# Mutating a nanobody against a Thiothrix DUF7659 protein

A phenylalanine, its aromatic ring projecting from a strand beside a largely helical surface, marked the binding site on this DUF7659 family protein from Thiothrix. The binder was a nanobody of 114 residues. All structures and binding effects came from computation rather than experiment.

Target sequence: MKSRTEYHESGITAILDKYGAFFAFSQGQYNRNAKTGVEYTSFGSGLLVPKPHAEAVAAELVENSTNAVKQDINENGITAIIKRELSNHEYGYTRDIADTLSVLEPYGVTAQQVQAIADSMDWSDY

Starting nanobody: QVQLQESGGGLVQAGGSLRLSCAASGSDSSLGVPGWYRQAPGKQREFVAISIFGLLIYAGSVKGRFTISRDNAKNTVYLQMNSLEPEDTAVYYCNVNKAGTPYWGQGTQVTVSA

The predicted pose of the binder on its target:
């Protein structure tokens, strides 16, 4: 079963490369990636986007998410996806669905669905 | 299926504020990936704000003046619009992308007078 990141990451990377956008979490990373004469705006979480392309990048990120989510659901089904994210976000240890809910916002799941599936799984090794 | 209903539009003087609401209802009323768009008379619909992957992304013309937020308990997304200008006059549309499908509201009119 492919990870959630595998459905999303290549499209995100292609969009950022296409528009000259990049992640920077330090001045050094910014200086290595920023092009002379280009003004950048922050999309948050370290994502910097050339100002003239901000609208295009935003639109393509939404489209990429929409397509990746559709592909993931079509290939795996929502129940298997919820189980994957519960395991990947250590529900067996934390007994907390918050991280799973956060990453699954684009998938249209509810807290009730996620908790019901968590309750159905065997967590006895934790 | 989700139905979206915008509210909070109206007439306001330049420099004023409005708060738009978009309430989701239906058999699956979760918000997914919400956003706001607008369409002025004679123009194409344009991006205003999106909440995606924990990011809050704004069109350059509204950044610093508008704030998108969400209340998952009420299945409602908001657009707080401050320092309104006549150029902000448009029909504002709520959008939700979830489970691979976009959904749109019917829109709410915002009119900013000089």
């Amino acid at each position: 079963m492919k990870s959630r990141t595998e459905y999303h990451e290549s499209g995100i990377t292609a969009i950022l490369d296409k528009y000259g956008a990049f992640f920077a979490f330090s001045q050094g990373q910014y200086n290595r990636n920023a092009k002379t004469g280009v003004e950048y705006t922050s999309f948050g979480s370290g994502l910097l986007v050339p100002k003239p392309h901000a609208e295009a990048v935003a639109a393509e990120l939404v489209e990429n998410s929409t397509n990746a989510v559709k592909q993931d659901i079509n290939e795996n089904g929502i129940t298997a996806i919820i189980k994957r994210e519960l395991s990947n976000h250590e529900y067996g240890y934390t007994r907390d669905i918050a991280d799973t809910l956060s990453v699954l916002e684009p998938y249209g799941v509810t807290a009730q669905q996620v908790q019901a599936i968590a309750d159905s799984m065997d967590w006895s090794d934790y | 299926q989700v139905q979206l209903q915008e509210s909070g539009g109206g007439l306001v003087q330049a420099g004023g504020s409005l708060r738009l609401s978009c309430a989701a209802s239906g058999s699956d009323s979760s918000l997914g990936v919400p956003g706001w768009y607008r369409q002025a008379p004679g123009k194409q619909r344009e991006f205003v704000a999106i909440s995606i992957f924990g990011l809050l992304i704004y069109a350059g013309s509204v950044k610093g003046r508008f704030t998108i937020s969400r209340d998952n308990a009420k299945n409602t997304v908001y657009l707080q619009m401050n320092s309104l200008e006549p150029e902000d006059t448009a029909v504002y549309y709520c959008n939700v992308n979830k489970a691979g499908t976009p959904y749109w509201g019917q829109g709410t009119q915002v009119t900013v007078s000089a």

Numbering ran sequentially along each chain, not by an antibody scheme. Every mutation was in the binder, and each candidate was built on, and compared with, the best design so far.

## p.Gly32Tyr/p.Ile57Leu

Predicted affinity was far lower. Originally, Gly32 in CDR1 had grazed target Glu105, and Ile57 in CDR2 had rested on target Phe43. The candidate could not be placed reliably, so neither mutation could be singled out.

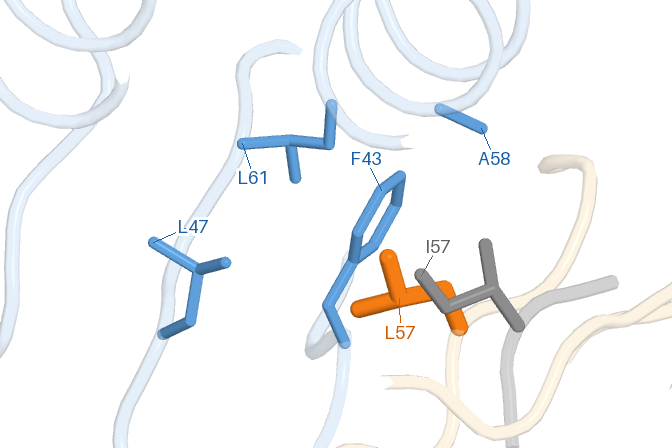
p.Ile57Leu near target Phe43 and Leu47, with the old side chain gray, the new one orange and target residues blue. In every panel, a dashed line is a polar contact in that particular model; the discussion ignores those that don't recur across predictions.

## p.Val33Leu/p.Ala99Asp

This pair was predicted to destabilize the complex severely. Both original residues had met target Pro106, Val33 (CDR1) by packing and Ala99 (CDR3) through a backbone hydrogen bond. Added bulk or charge may have disturbed that fit, but no trustworthy pose emerged.

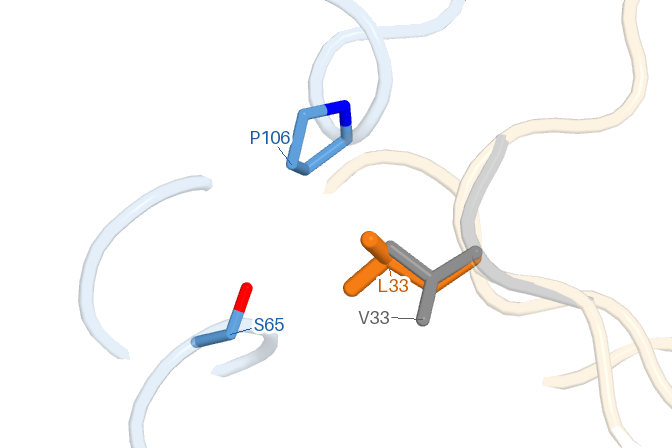
p.Val33Leu overlaid on the earlier pose, with target Ser65 and Pro106.

## p.Val33Ala/p.Gly100Glu

The candidate underperformed badly in silico, and its placement was again uncertain. Alanine shortened the side chain that had met target Pro106, while glutamate replaced a flexible CDR3 glycine skimming target Thr66, Val69 and Lys70. Either could have been responsible.

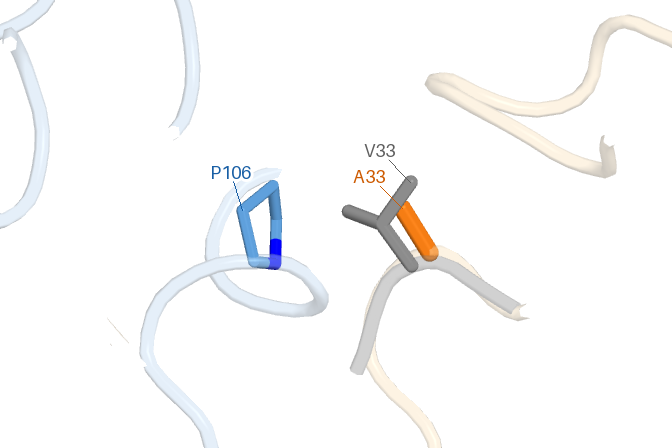
p.Val33Ala overlaid on the earlier pose, with target Pro106.

## p.Ser30Tyr/p.Lys98His

These mutations were expected to hurt. In CDR1, Ser30 had hydrogen-bonded to the backbone of target Gly108, whereas tyrosine merely lay against Gly108 and Val109. His98 in CDR3 kept lysine's contact with Gly108. The lost bond was one possible cost.

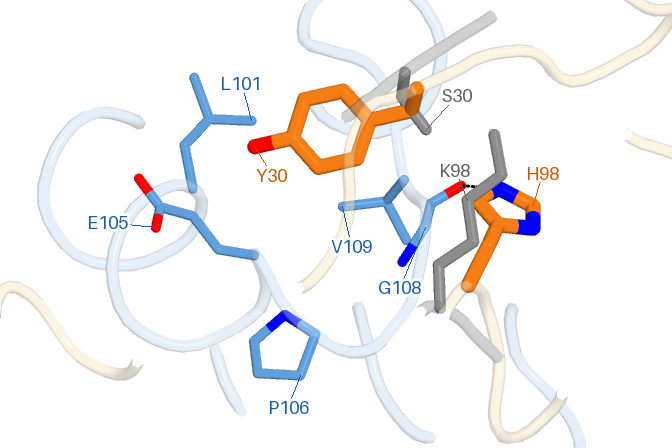
p.Ser30Tyr/p.Lys98His beside target Pro106, Gly108 and Val109.

## p.Val33Ile/p.Ile52Val

Predicted affinity fell steeply, with no dependable pose. These conservative swaps altered Val33, against target Pro106, and CDR2's Ile52, against target Val62. Larger and smaller replacements for Val33 had now fared alike, suggesting a tight fit, although each had come with another mutation.

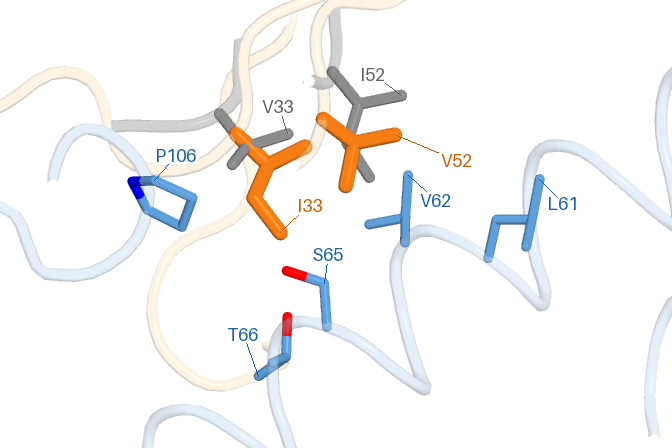
p.Val33Ile/p.Ile52Val near target Leu61, Val62 and Pro106.

## p.Leu55Met/p.Pro102Arg

The pair was predicted to stabilize the complex and was carried forward. Leu55 in CDR2 had covered target Gly44 and Ser45; methionine also reached Phe43 and Leu47, its flexible chain plausibly suiting that hydrophobic patch. Arg102 in CDR3 brushed target Val62, where proline had made no lasting contact. Their contributions could not be separated.

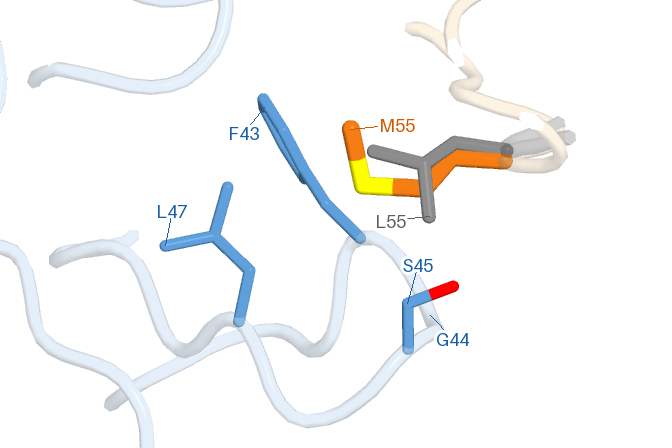
p.Leu55Met with target Phe43, Gly44, Ser45 and Leu47.

## p.Asp28Gln/p.Gly100Ser

This candidate was expected to hurt greatly. Gln28 in CDR1 stayed as marginal to target Gly108 and Thr110 as aspartate had been, while Ser100 settled against target Lys70. The contacts did not explain the drop, though both replacements of Gly100 had accompanied steep losses, hinting that CDR3 needed its flexibility.

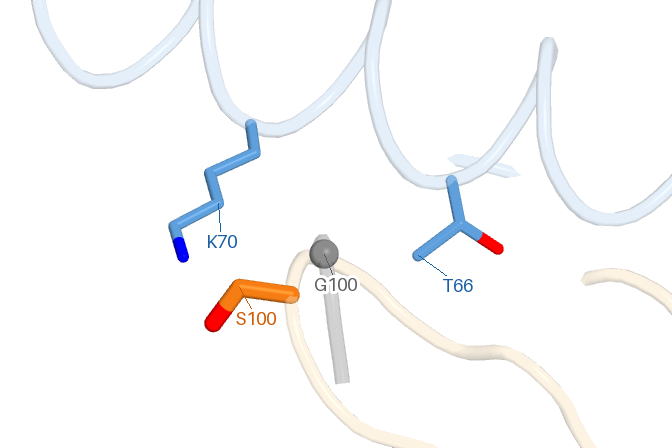
p.Gly100Ser beside target Thr66 and Lys70.

## p.Phe53Tyr/p.Asn97Ala

The candidate outperformed in silico and became the best design so far. Phe53 in CDR2 had leaned on target His8 and Ser65. Tyrosine added packing against Ile12 and Leu61, and hydrogen bonds to His8, Asn64 and the Ser65 backbone. A ring bearing a hydroxyl seemed to suit this partly greasy, partly polar pocket. Binder Ile52 also gained target Leu61, while Ala97 in CDR3 gave up asparagine's hydrogen bond to target Thr66.

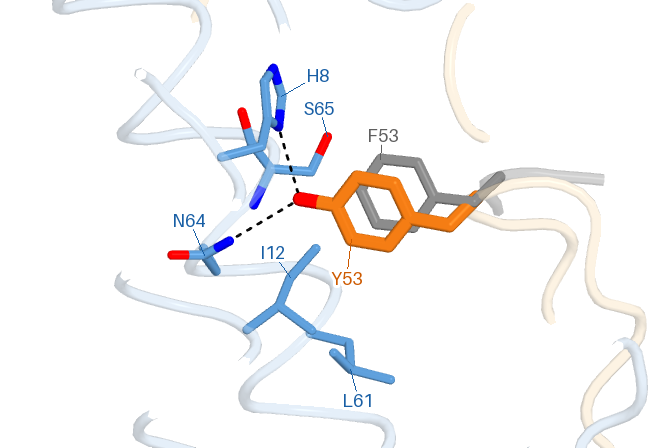
p.Phe53Tyr among target His8, Ile12, Leu61, Asn64 and Ser65.

## p.Tyr53Glu/p.Ile57Phe

Predicted affinity was much lower. Glu53 traded tyrosine's whole network for a salt bridge with target Arg4. Phe57 extended its reach from target Phe43 to Leu47 and Leu61, but binder Met55 lost target Phe43, Gly44 and Leu47, perhaps crowded out by the ring.

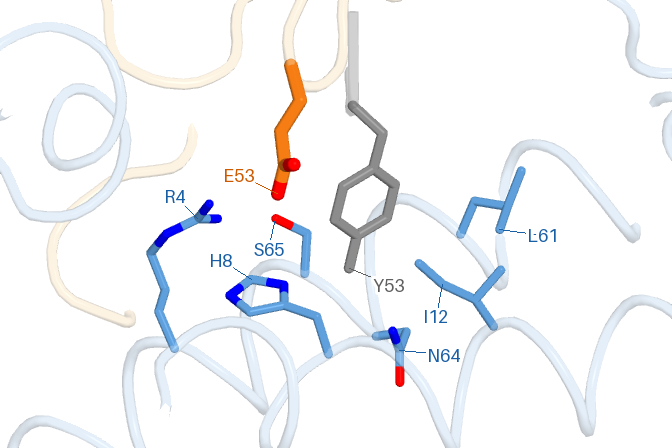
p.Tyr53Glu with target Arg4, His8 and Asn64.

## p.Met55Val/p.Lys98Thr

Predicted affinity was essentially unchanged, and the pair was not adopted. The shorter Val55 only skimmed the target patch around Phe43, and binder Tyr53 lost target Leu61. Thr98, however, hydrogen-bonded to the backbone of target Gly108, where lysine had only packed. Gain and loss may have cancelled.

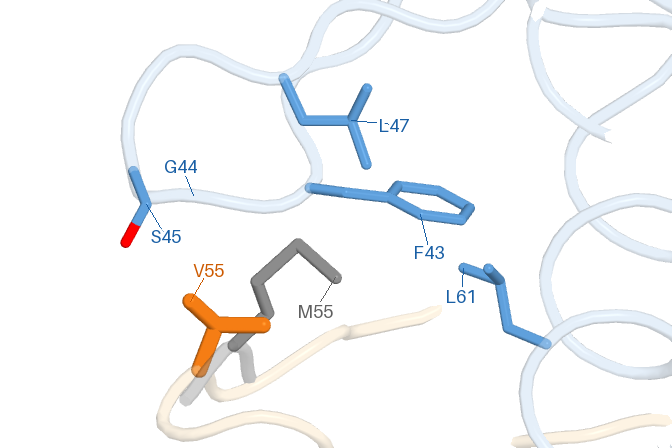
p.Met55Val near target Phe43, Gly44 and Leu47.

## p.Ile52Ser/p.Ala97Val

These mutations were predicted to destabilize the complex. Ile52 had nestled against target Leu61 and Val62, which the small, polar serine hardly reached. Val97 gained packing against target Thr66, apparently too little to compensate, and binder Asn72 lost a hydrogen bond to target Glu105.

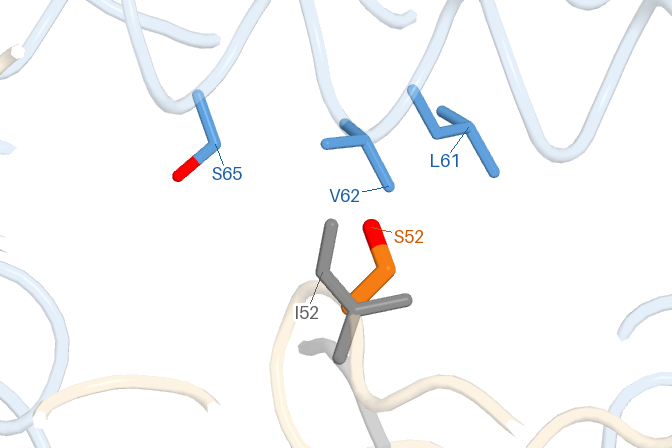
p.Ile52Ser facing target Leu61, Val62 and Ser65.

## p.Ser30Asp/p.Gly54Leu

The pair underperformed in silico. Position 30, by now only loosely touching target Gly108, remained peripheral as aspartate. Leu54 in CDR2, like glycine, merely grazed target Ser45. Binder Asn72 again lost its bond to target Glu105, but the mutated residues' own contacts explained little.

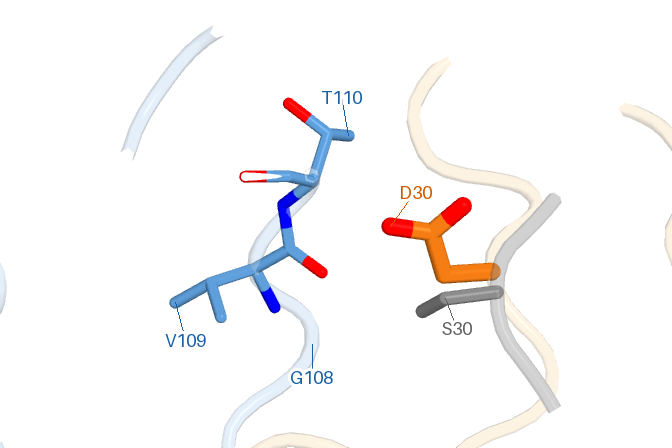
p.Ser30Asp near target Gly108, Val109 and Thr110.

## p.Tyr53Trp/p.Ala97Gly

Predicted affinity dropped. Tryptophan kept target Ile12 and Leu61 but none of tyrosine's hydrogen bonds, suggesting that an aromatic ring alone was insufficient. Gly97 withdrew from target Val62 and Thr66, and binder Ile52 lost target Leu61.

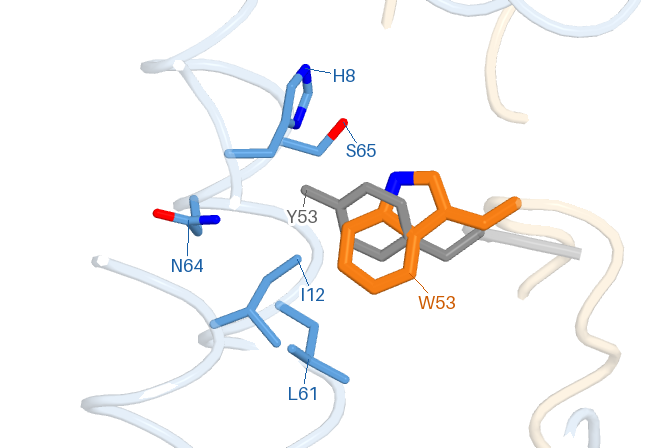
p.Tyr53Trp among target His8, Ile12, Leu61 and Asn64.

## p.Tyr53Ser/p.Ala99Ser

This combination was expected to hurt. Ser53 retained a hydroxyl but was probably too short to reach the pocket, and only brushed target Ser45. Ser99 preserved the backbone bond to target Pro106 and added one to the Tyr107 backbone, without rescuing the candidate.

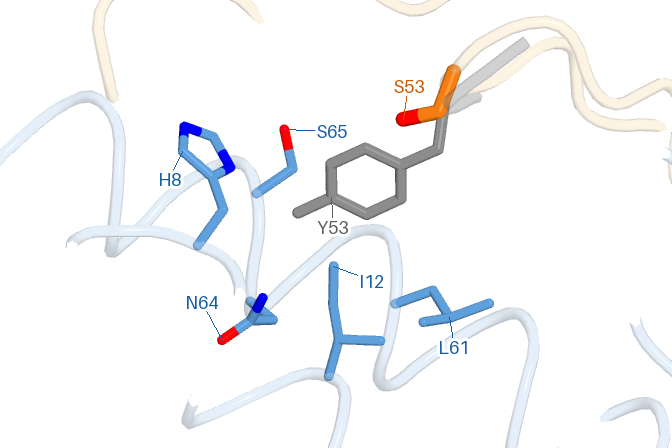
p.Tyr53Ser with target His8, Leu61, Asn64 and Ser65.

## p.Ile57Leu/p.Thr101Glu

Predicted affinity was higher, and both mutations were kept. Leu57 added target Leu47 to isoleucine's contact with Phe43, while Glu101 in CDR3, like threonine, only grazed target Thr66. Nearby, binder Phe47 gained target Phe43, binder Leu56 formed a backbone hydrogen bond to target Ser45, and Met55 shifted from target Phe43 and Gly44 to Phe23. Leucine's different branching may have allowed this repacking. Its success here also pointed to p.Gly32Tyr as the first candidate's likelier problem, although the backgrounds differed.

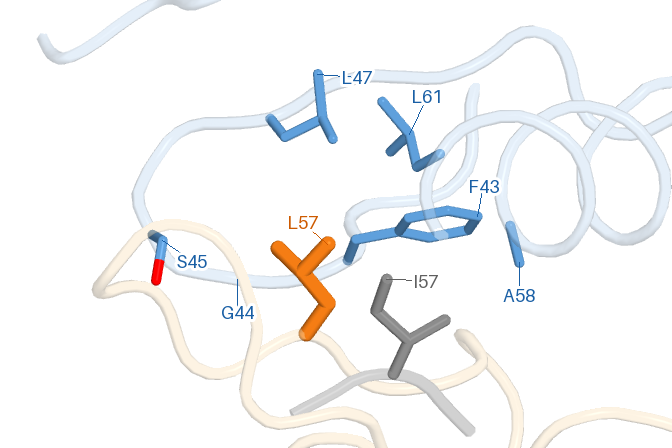
p.Ile57Leu with target Phe43, Ser45 and Leu47.

## p.Ser30Glu/p.Ile52Leu

The candidate underperformed in silico. Glu30 reached target Thr110, where serine had skimmed Gly108. Leu52 kept target Val62 but exchanged Ser65 for Leu61. These modest shifts gave no clear explanation, though isoleucine's particular shape may have mattered.

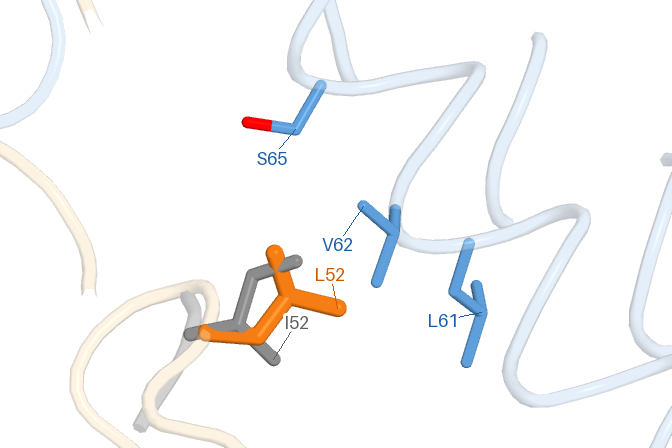
p.Ile52Leu facing target Leu61, Val62 and Ser65.

## p.Ile52Trp/p.Tyr58Val

A large destabilization of the complex was predicted. Trp52 met target Leu61 instead of Val62 and Ser65, and Val58 in CDR2 lost tyrosine's backbone hydrogen bond with target Phe43. Binder Tyr53 left target His8, Ile12 and Asn64 for Val103 and Pro106, possibly displaced by its bulky neighbor. A new salt bridge from binder Glu101 to target Lys70 did not make up for this.

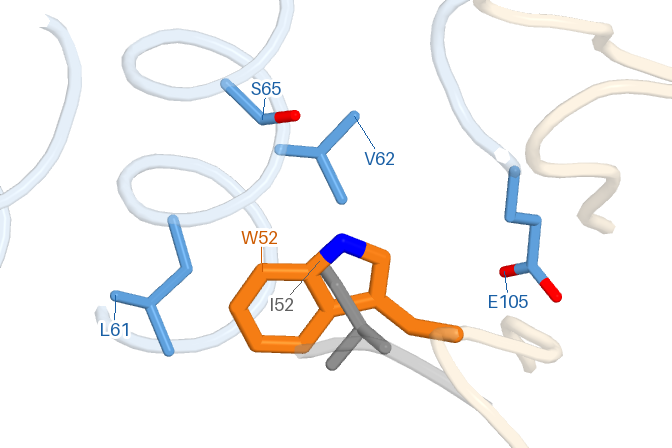
p.Ile52Trp near target Leu61, Val62, Ser65 and Glu105.

## p.Ser30His/p.Glu101His

The two histidines were expected to hurt. His30 pressed more closely against target Gly108 than serine had, while His101 lost the light touch on target Thr66. Binder Val33 and Ala99 both let go of target Pro106, a plausible source of the decline.

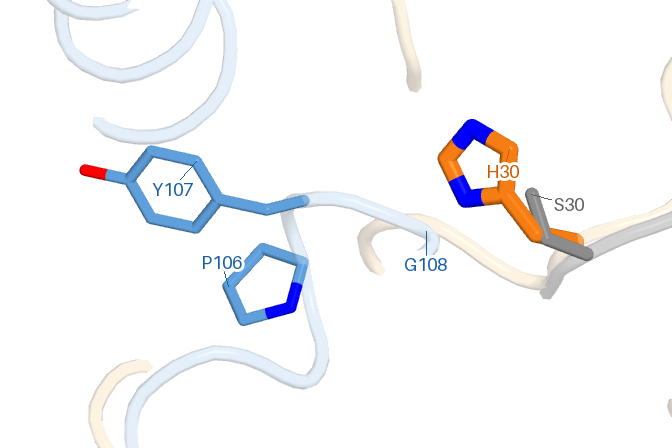
p.Ser30His near target Pro106, Tyr107 and Gly108, with the old binder overlaid on the new pose.

## What the predictions favored

The best design overall carried p.Phe53Tyr/p.Leu55Met/p.Ile57Leu/p.Asn97Ala/p.Thr101Glu/p.Pro102Arg. Its predicted affinity was far higher than the start's, and its interface was modelled with confidence.

Final nanobody: QVQLQESGGGLVQAGGSLRLSCAASGSDSSLGVPGWYRQAPGKQREFVAISIYGMLLYAGSVKGRFTISRDNAKNTVYLQMNSLEPEDTAVYYCNVAKAGERYWGQGTQVTVSA

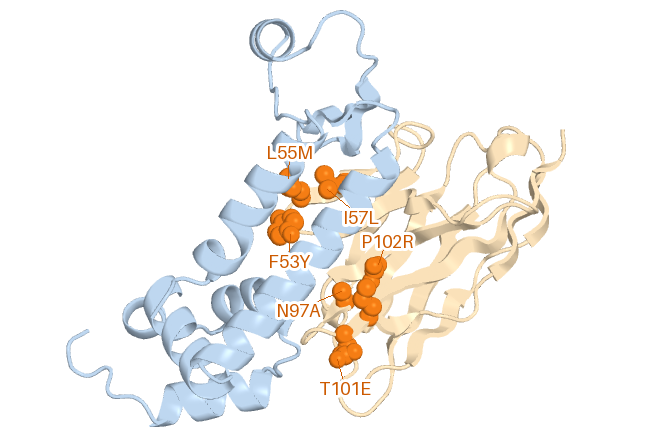
The final complex, with the target pale blue, the binder pale orange and the mutated side chains as orange spheres.

Because mutations always came in pairs, each preference was an inference. The predictions favored a CDR2-centered interface, with tyrosine at binder position 53 supplying both ring packing and hydrogen bonds between target His8, Ile12, Leu61, Asn64 and Ser65. Beside it, isoleucine at 52 suited target Val62. Binder Phe47, Met55 and Leu57 gave hydrophobic cover to target Phe23, Phe43 and Leu47, reinforced by backbone bonds from binder Leu56 and Tyr58.

At the other end, the predictions favored holding target Pro106 with binder Val33 and the Ala99 backbone, near a salt bridge from binder Arg70 to target Glu105. They argued against resizing Val33 or Ile52, replacing binder Gly32, Gly54 or Gly100, enlarging Ser30, or trading the network of Tyr53 for a salt bridge.